Researcher: A phenylalanine stands out in a loop of our target, a bacterial DUF2922 domain-containing protein.

The target sequence is: MATTQTLQMSFINQAGTRTTISLDNPKDTLTEAEVVAAMDQIIAKNIFNTSGGDLVAKHSAQIIDRTVNVVFEQ

The starting minibinder, 75 residues long, is: PSVKDVLEAHLNELYRVKKNFSRLDFELFETAFESAIKDPEPDLEKVKILLTVFNILPGGASEKLGKDFIKKHSQ

In silico complex, binder last:
Amino acid sequence: MATTQTLQMSFINQAGTRTTISLDNPKDTLTEAEVVAAMDQIIAKNIFNTSGGDLVAKHSAQIIDRTVNVVFEQ
Amino acid sequence: PSVKDVLEAHLNELYRVKKNFSRLDFELFETAFESAIKDPEPDLEKVKILLTVFNILPGGASEKLGKDFIKKHSQ
Repeated sequence: MATTQTLQMSFINQAGTRTTISLDNPKDTLTEAEVVAAMDQIIAKNIFNTSGGDLVAKHSAQIIDRTVNVVFEQ
Repeated sequence: PSVKDVLEAHLNELYRVKKNFSRLDFELFETAFESAIKDPEPDLEKVKILLTVFNILPGGASEKLGKDFIKKHSQ
């Protein structure tokens, strides 16, 4: 059994669609304040070039806990 | 360590943790690091933010270099 976490930061791009950036296994000490600050900085400095253009607003952020229970494996 | 040294250390770490990214997310970070390395006068604020976002991941060999760079360029 394996449990993983994925941080998903979703943004609105210039095209009006959503862009989601995912990081697997974020550090355990990550706080909401740190995530929001990172998202604001990503927008302010536009450090990523996405297919929908520049990121212009935050949409949401979430951490997804995923547990894999292997039912069959050869 | 120079800005380029710090960026190269993080690009190397990115490759070491490649499995922790989707292909598209890996390419976003790879492009961002490579562009900054190729820039003869990179925007230090963009570099600081890129390192901050990357350090959301648990640290490897590059973590201390990134944190020191961020602290050196913070107010």

Modeller: All structures and binding changes here come from computation, not laboratory measurement. Each substitution is made in the binder and compared with the current lead, the best design so far.

Researcher: Is binding preserved, improved or reduced following D43A?

Modeller: Reduced, in the prediction. The binder's Asp43 lies in a loop without lasting target contact, and the alanine variant cannot be placed reliably. The contacts don't explain the loss. Asp43 stays.

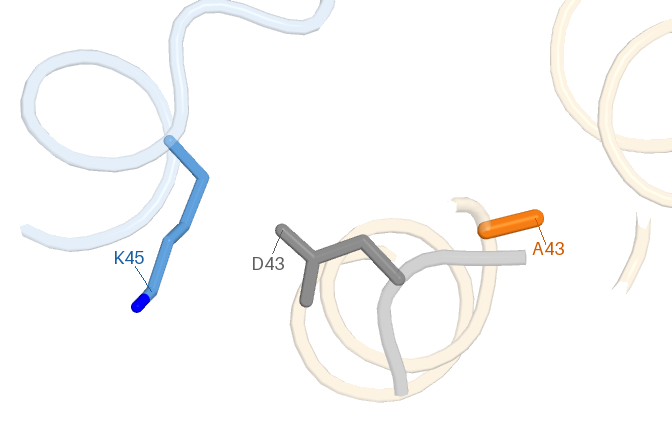
D43A, with the old side chain in gray, the new one in orange and target Lys45 in blue. In every panel, a dashed line is a polar contact in that particular model; the text goes by what most predictions agree on, which may be fewer bonds.

Researcher: Suppose I claim that E45Q makes a better binder. Agree or disagree?

Modeller: Disagree; it is predicted to bind worse. Glu45, on the binder's third helix, only grazes target Lys45, and with glutamine the binding mode becomes uncertain. A negative charge near that lysine may be useful, and Glu45 remains.

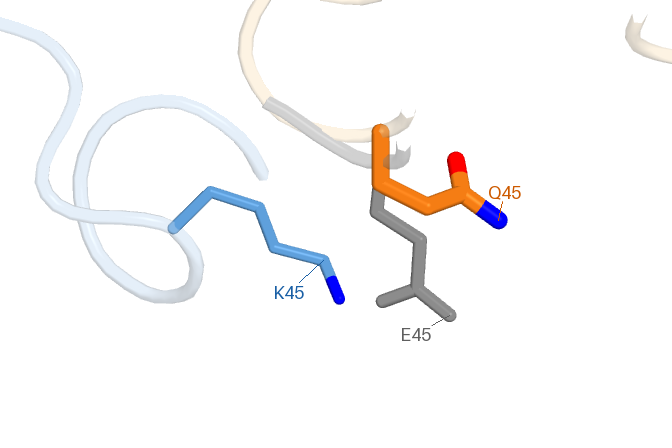
E45Q beside target Lys45.

Researcher: Tell me what I49A does to affinity.

Modeller: It raises predicted affinity and gives a new lead. The binder's Ile49, in helix 3, rests against target Gln41, Lys45 and Ile47. Alanine keeps Gln41 and Lys45, while binder Leu50 gains target Ile47, and binder Val53 gains target Ala38 and Ile47. The smaller side chain probably lets the helix settle closer.

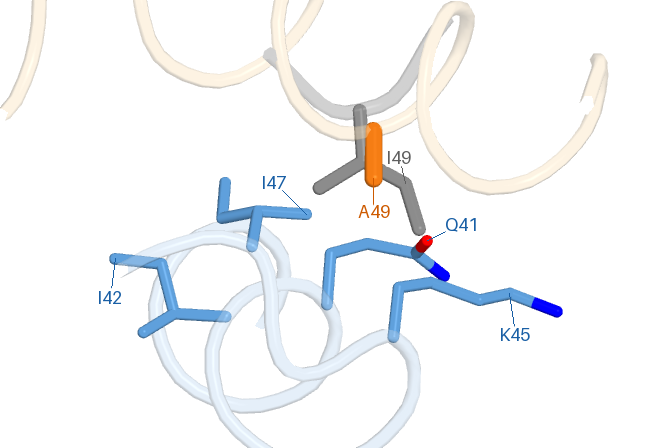
I49A with target Gln41, Ile42, Lys45 and Ile47.

Researcher: Your verdict on A49E: a help, a hindrance or neither?

Modeller: A severe hindrance, as modelled. Alanine fits against target Gln41 and Lys45, whereas glutamate yields no trustworthy arrangement of the complex. Any attraction to the lysine seems outweighed by a lack of room, so Ala49 stays.

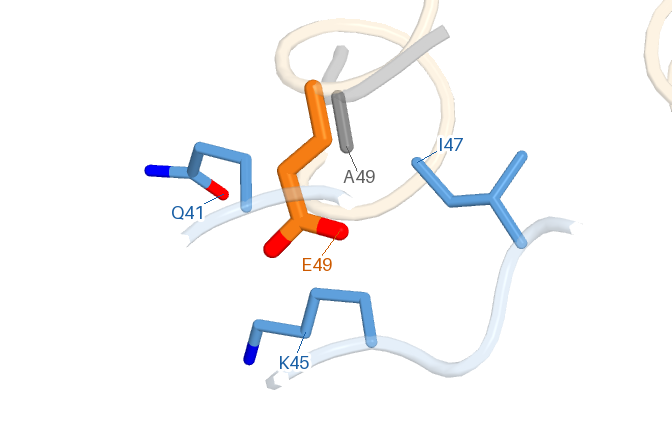
A49E with target Gln41, Lys45 and Ile47.

Researcher: What's the binding outcome of L57H?

Modeller: No meaningful shift is predicted. Leu57, late in binder helix 3, leans on target Leu23; histidine instead hydrogen-bonds to the backbone of target Asp24, and binder Asp25 gains packing against target Ser22. The gains apparently offset the lost hydrophobic contact. The lead keeps leucine.

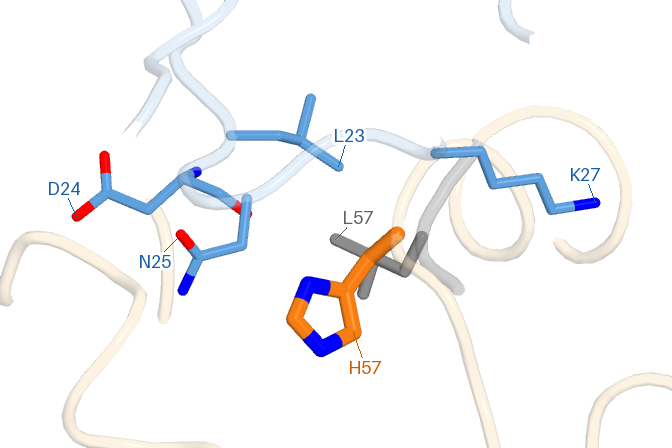
L57H with target Leu23, Asp24, Asn25 and Lys27.

Researcher: How does L50W compare with the current lead in affinity?

Modeller: It is predicted to fall short. Tryptophan retains leucine's contact with target Ile47 and adds Phe48, the loop phenylalanine. Binder Thr52 and Ile56 gain contacts too, but Ile56 leaves target Pro26 and binder Leu28 leaves target Ile21. The large ring may shift the whole fit. Leu50 stays.

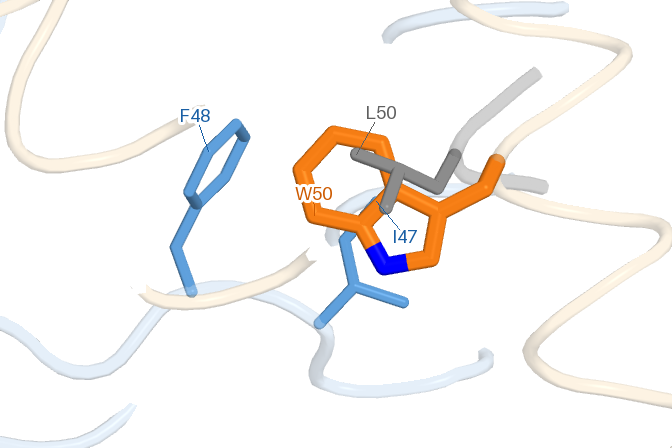
L50W with target Ile47 and Phe48.

Researcher: Does A49M preserve, improve or reduce binding?

Modeller: It sharply reduces predicted binding and is dropped. Alanine's fit against target Gln41 and Lys45 gives way to an uncertain placement. Methionine is uncharged yet fares as poorly as glutamate, which suggests that size is the problem.

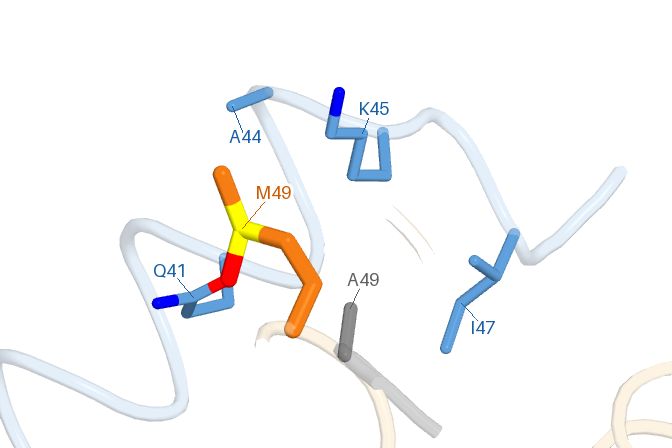
A49M with target Gln41, Ala44, Lys45 and Ile47.

Researcher: L28K binds better than the current lead: agree or disagree?

Modeller: Disagree; the predictions are about equal. Leu28, in binder helix 2, touches target Ile21 and Phe48, and lysine keeps only Phe48. Its long hydrocarbon stem can plausibly stand in for leucine against the ring. The lead is unchanged.

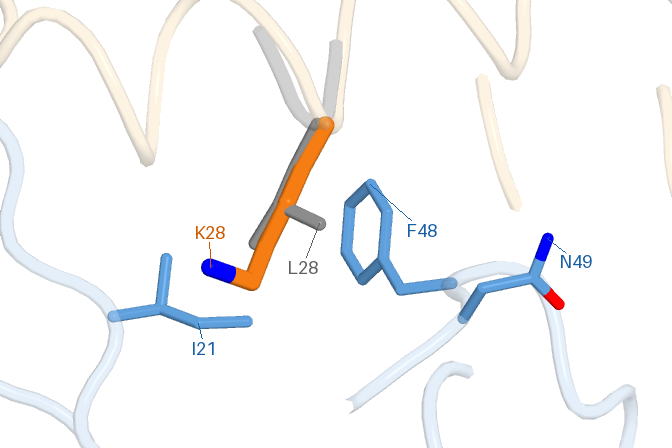
L28K with target Ile21, Phe48 and Asn49.

Researcher: What does V53F do to affinity?

Modeller: It lowers computed affinity. The binder's Val53 nestles among target Ala38, Ile42 and Ile47. Phenylalanine trades Ile47 for target Met9. Elsewhere a hydrogen bond forms to target Asp24, but contacts with target Ile21 and Pro26 are lost. This hydrophobic patch seems to prefer compact valine, which stays.

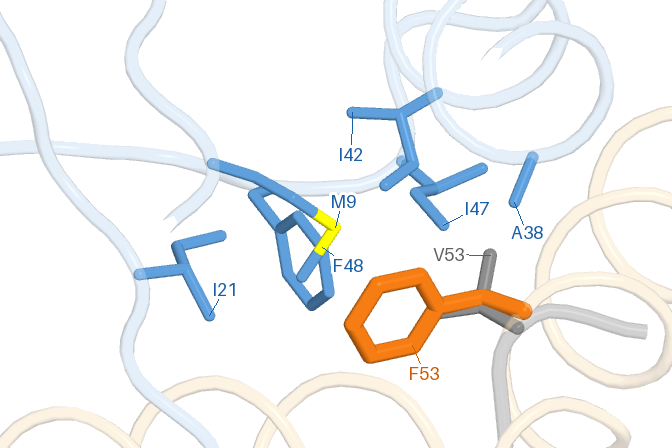
V53F with target Met9, Ala38, Ile42 and Ile47.

Researcher: Is D25V a help, a hindrance or neither?

Modeller: Neither, by the prediction. Asp25, in binder helix 2, hydrogen-bonds to the backbone of target Ser22; valine lies against target Ile21 instead. Binder Lys46 swaps contact with target Lys45 for a hydrogen bond to the target's Asn46 backbone, and binder Leu50 leaves target Ile47. These exchanges appear to cancel, and Asp25 remains.

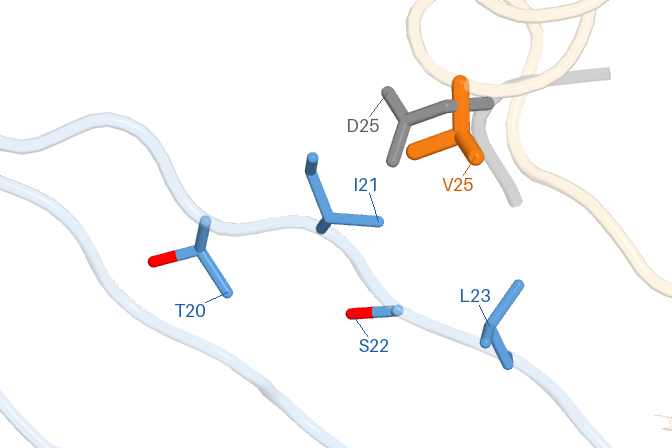
D25V with target Thr20, Ile21, Ser22 and Leu23.

Researcher: What's the outcome of L50F?

Modeller: No real change in modelled binding, so Leu50 stays. Either side chain meets target Ile47. Binder Asn20, Phe21 and Thr52 pick up contacts, while binder Leu28 and Val53 shed some. The position seems to accommodate this ring more easily than tryptophan's larger one.

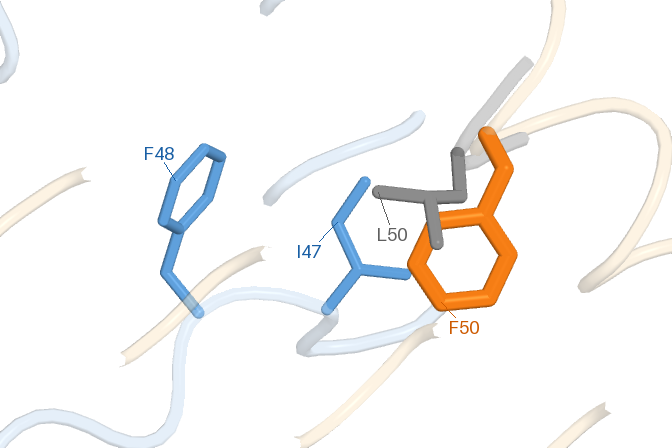
L50F with target Ile47 and Phe48.

Researcher: How does P58V compare with the current lead?

Modeller: It far outperforms it in predicted affinity and becomes the lead. Proline, at the end of binder helix 3, sits against target Asn25 and Pro26; valine only brushes target Leu23 and Lys27. However, binder Leu57 gains target Met9 and a backbone-to-backbone hydrogen bond with target Lys27, while binder Ile56 moves from target Leu7 to Glu34. Binder Lys46 and Leu50 lose contacts. Removing proline's rigid ring probably frees the neighbouring backbone to seat better.

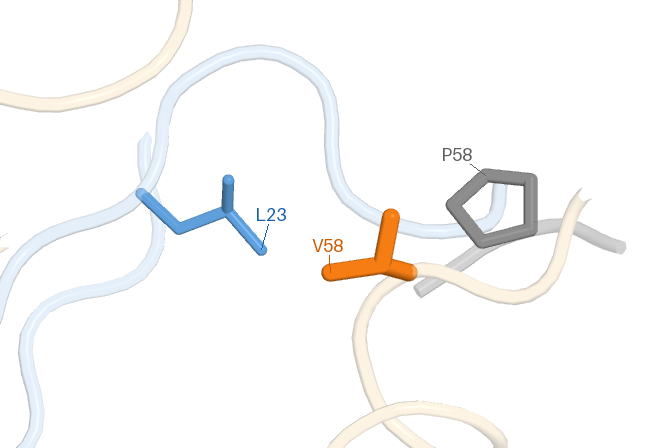
P58V with target Leu23, the old binder overlaid on the new pose.

Researcher: Is binding preserved, improved or reduced following E63W?

Modeller: Greatly reduced, as computed. Glu63, in binder helix 4, forms a salt bridge with target Lys27. Tryptophan makes no persistent contact, and a new backbone hydrogen bond from binder Ile56 to that lysine apparently cannot replace the charge pair. Glu63 stays.

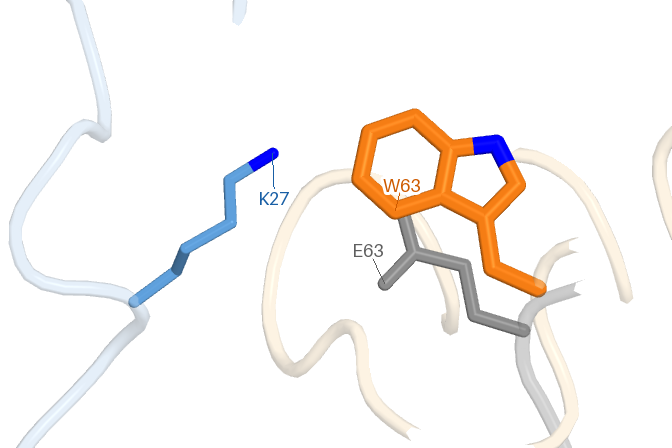
E63W with target Lys27.

Researcher: I56K makes a better binder: agree or disagree?

Modeller: Disagree; weaker binding is expected. The binder's Ile56 presses against Glu34 and Ala38 on the target helix. Lysine merely skims these and target Lys27, Leu30 and Ala37, forming no salt bridge. Close hydrophobic packing seems to matter more here than a nearby opposite charge, and Ile56 remains.

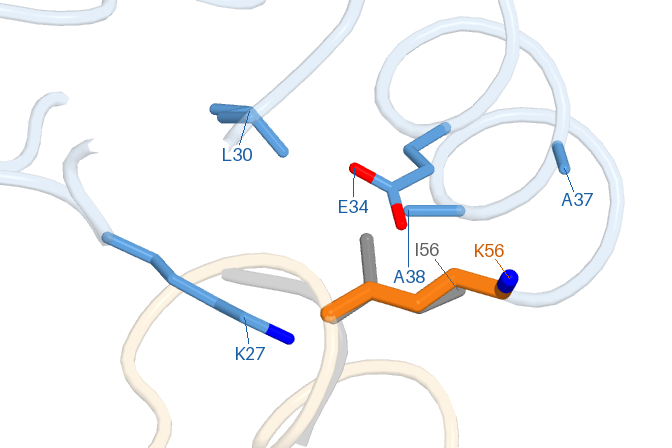
I56K with target Lys27, Leu30, Glu34, Ala37 and Ala38.

Researcher: Tell me what V53L does to affinity.

Modeller: It lowers predicted affinity steeply. Leucine keeps target Ala38 and Ile42 but exchanges Ile47 for Phe48. Binder Ala49 picks up target Ile47, while binder Ile56 loses target Ala38. As with phenylalanine, a longer side chain probably disturbs the seating of the helix. Val53 stays.

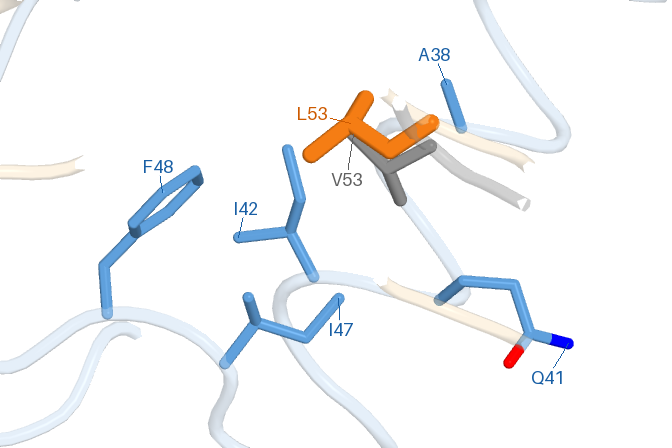
V53L with target Ala38, Ile42, Ile47 and Phe48.

Researcher: Your verdict on L28N: help, hindrance or neither?

Modeller: A predicted hindrance, so Leu28 is kept. In this lead it spans target Ile21, Phe48 and Thr50, while asparagine reaches only Phe48. Lysine was tolerated in an earlier lead, so the missing feature may be a long nonpolar stretch.

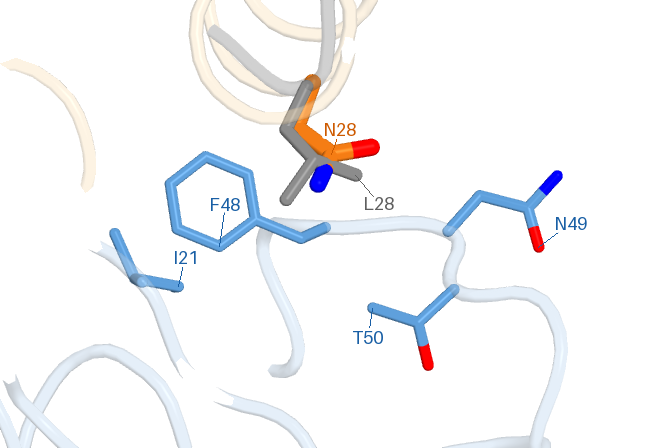
L28N with target Ile21, Phe48, Asn49 and Thr50.

Researcher: What's the binding outcome of L24E?

Modeller: A predicted improvement, and the variant becomes the lead. Neither leucine nor glutamate at this position in binder helix 2 holds a contact with the target, so the contacts offer no explanation. A charged side chain may simply suit a spot facing water.

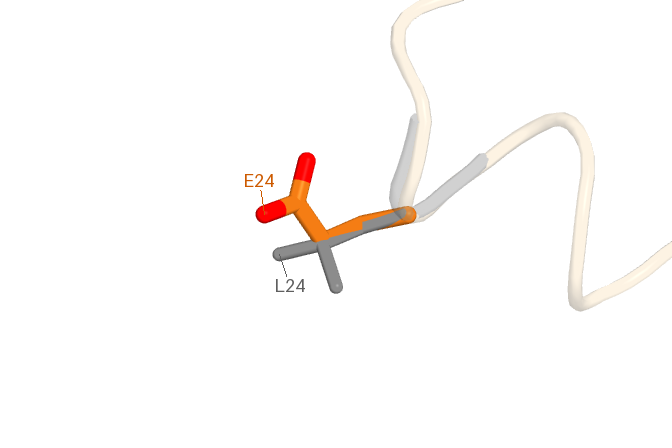
L24E, with no target residue near enough to draw.

Researcher: How does F29I compare with the current lead?

Modeller: It falls short in modelled affinity. Both side chains reach from binder helix 2 to target Phe48, so the partner is unchanged. An aromatic ring probably complements that ring better than a branched chain does. Phe29 stays.

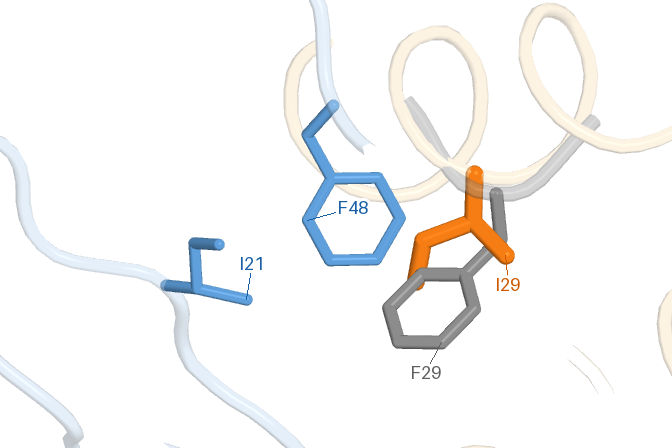
F29I with target Ile21 and Phe48.

Researcher: On this lead, does A49M preserve, improve or reduce binding?

Modeller: Again it greatly reduces predicted binding. Alanine touches target Lys45; methionine adds target Gln41, as does binder Thr52. But binder Glu45 loses its salt bridge with target Lys45, and binder Lys46 loses its hydrogen bond to the target's Asn46 backbone. The extra bulk likely pries these pairs apart, so Ala49 stays.

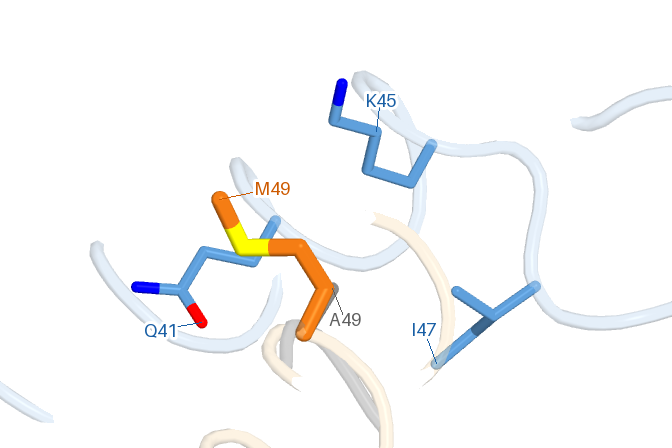
A49M with target Gln41, Lys45 and Ile47.

Researcher: Which design is best overall?

Modeller: The L24E/I49A/P58V variant, which is predicted to bind far better than the start and has a confidently modelled interface.

Its sequence is: PSVKDVLEAHLNELYRVKKNFSREDFELFETAFESAIKDPEPDLEKVKALLTVFNILVGGASEKLGKDFIKKHSQ

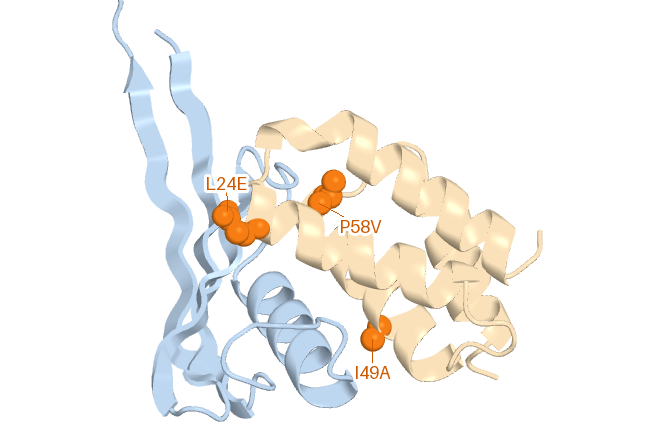
The final complex, with the target in pale blue, the binder in pale orange and the side chains of L24E/I49A/P58V as orange spheres.

Researcher: What does this target want from a binder?

Modeller: The predictions favor a closely seated helix 3. That means a small alanine at binder position 49, facing target Lys45; valine at 53, among target Ala38, Ile42 and Ile47; and hydrophobic isoleucine at 56, against target Glu34 and Ala38. They prefer valine to proline at 58, probably because the backbone of binder Leu57 can then pair with target Lys27.

Around target Phe48, they favor an aromatic ring at binder position 29 and a side chain with nonpolar length at 28. They also favor glutamates at binder positions 45 and 63, paired with target Lys45 and Lys27 respectively. The binder's acidic Glu24 and Asp43 are preferred too, for reasons the contacts don't reveal.

Binder positions 25, 50 and 57 tolerated some change in an earlier lead, without predicted gain. The things to avoid are extra bulk at 49 or 53, tryptophan at 50, lysine at 56 and loss of the charge pairs. A larger side chain can reach new target residues and still weaken predicted binding, apparently by unseating its neighbours.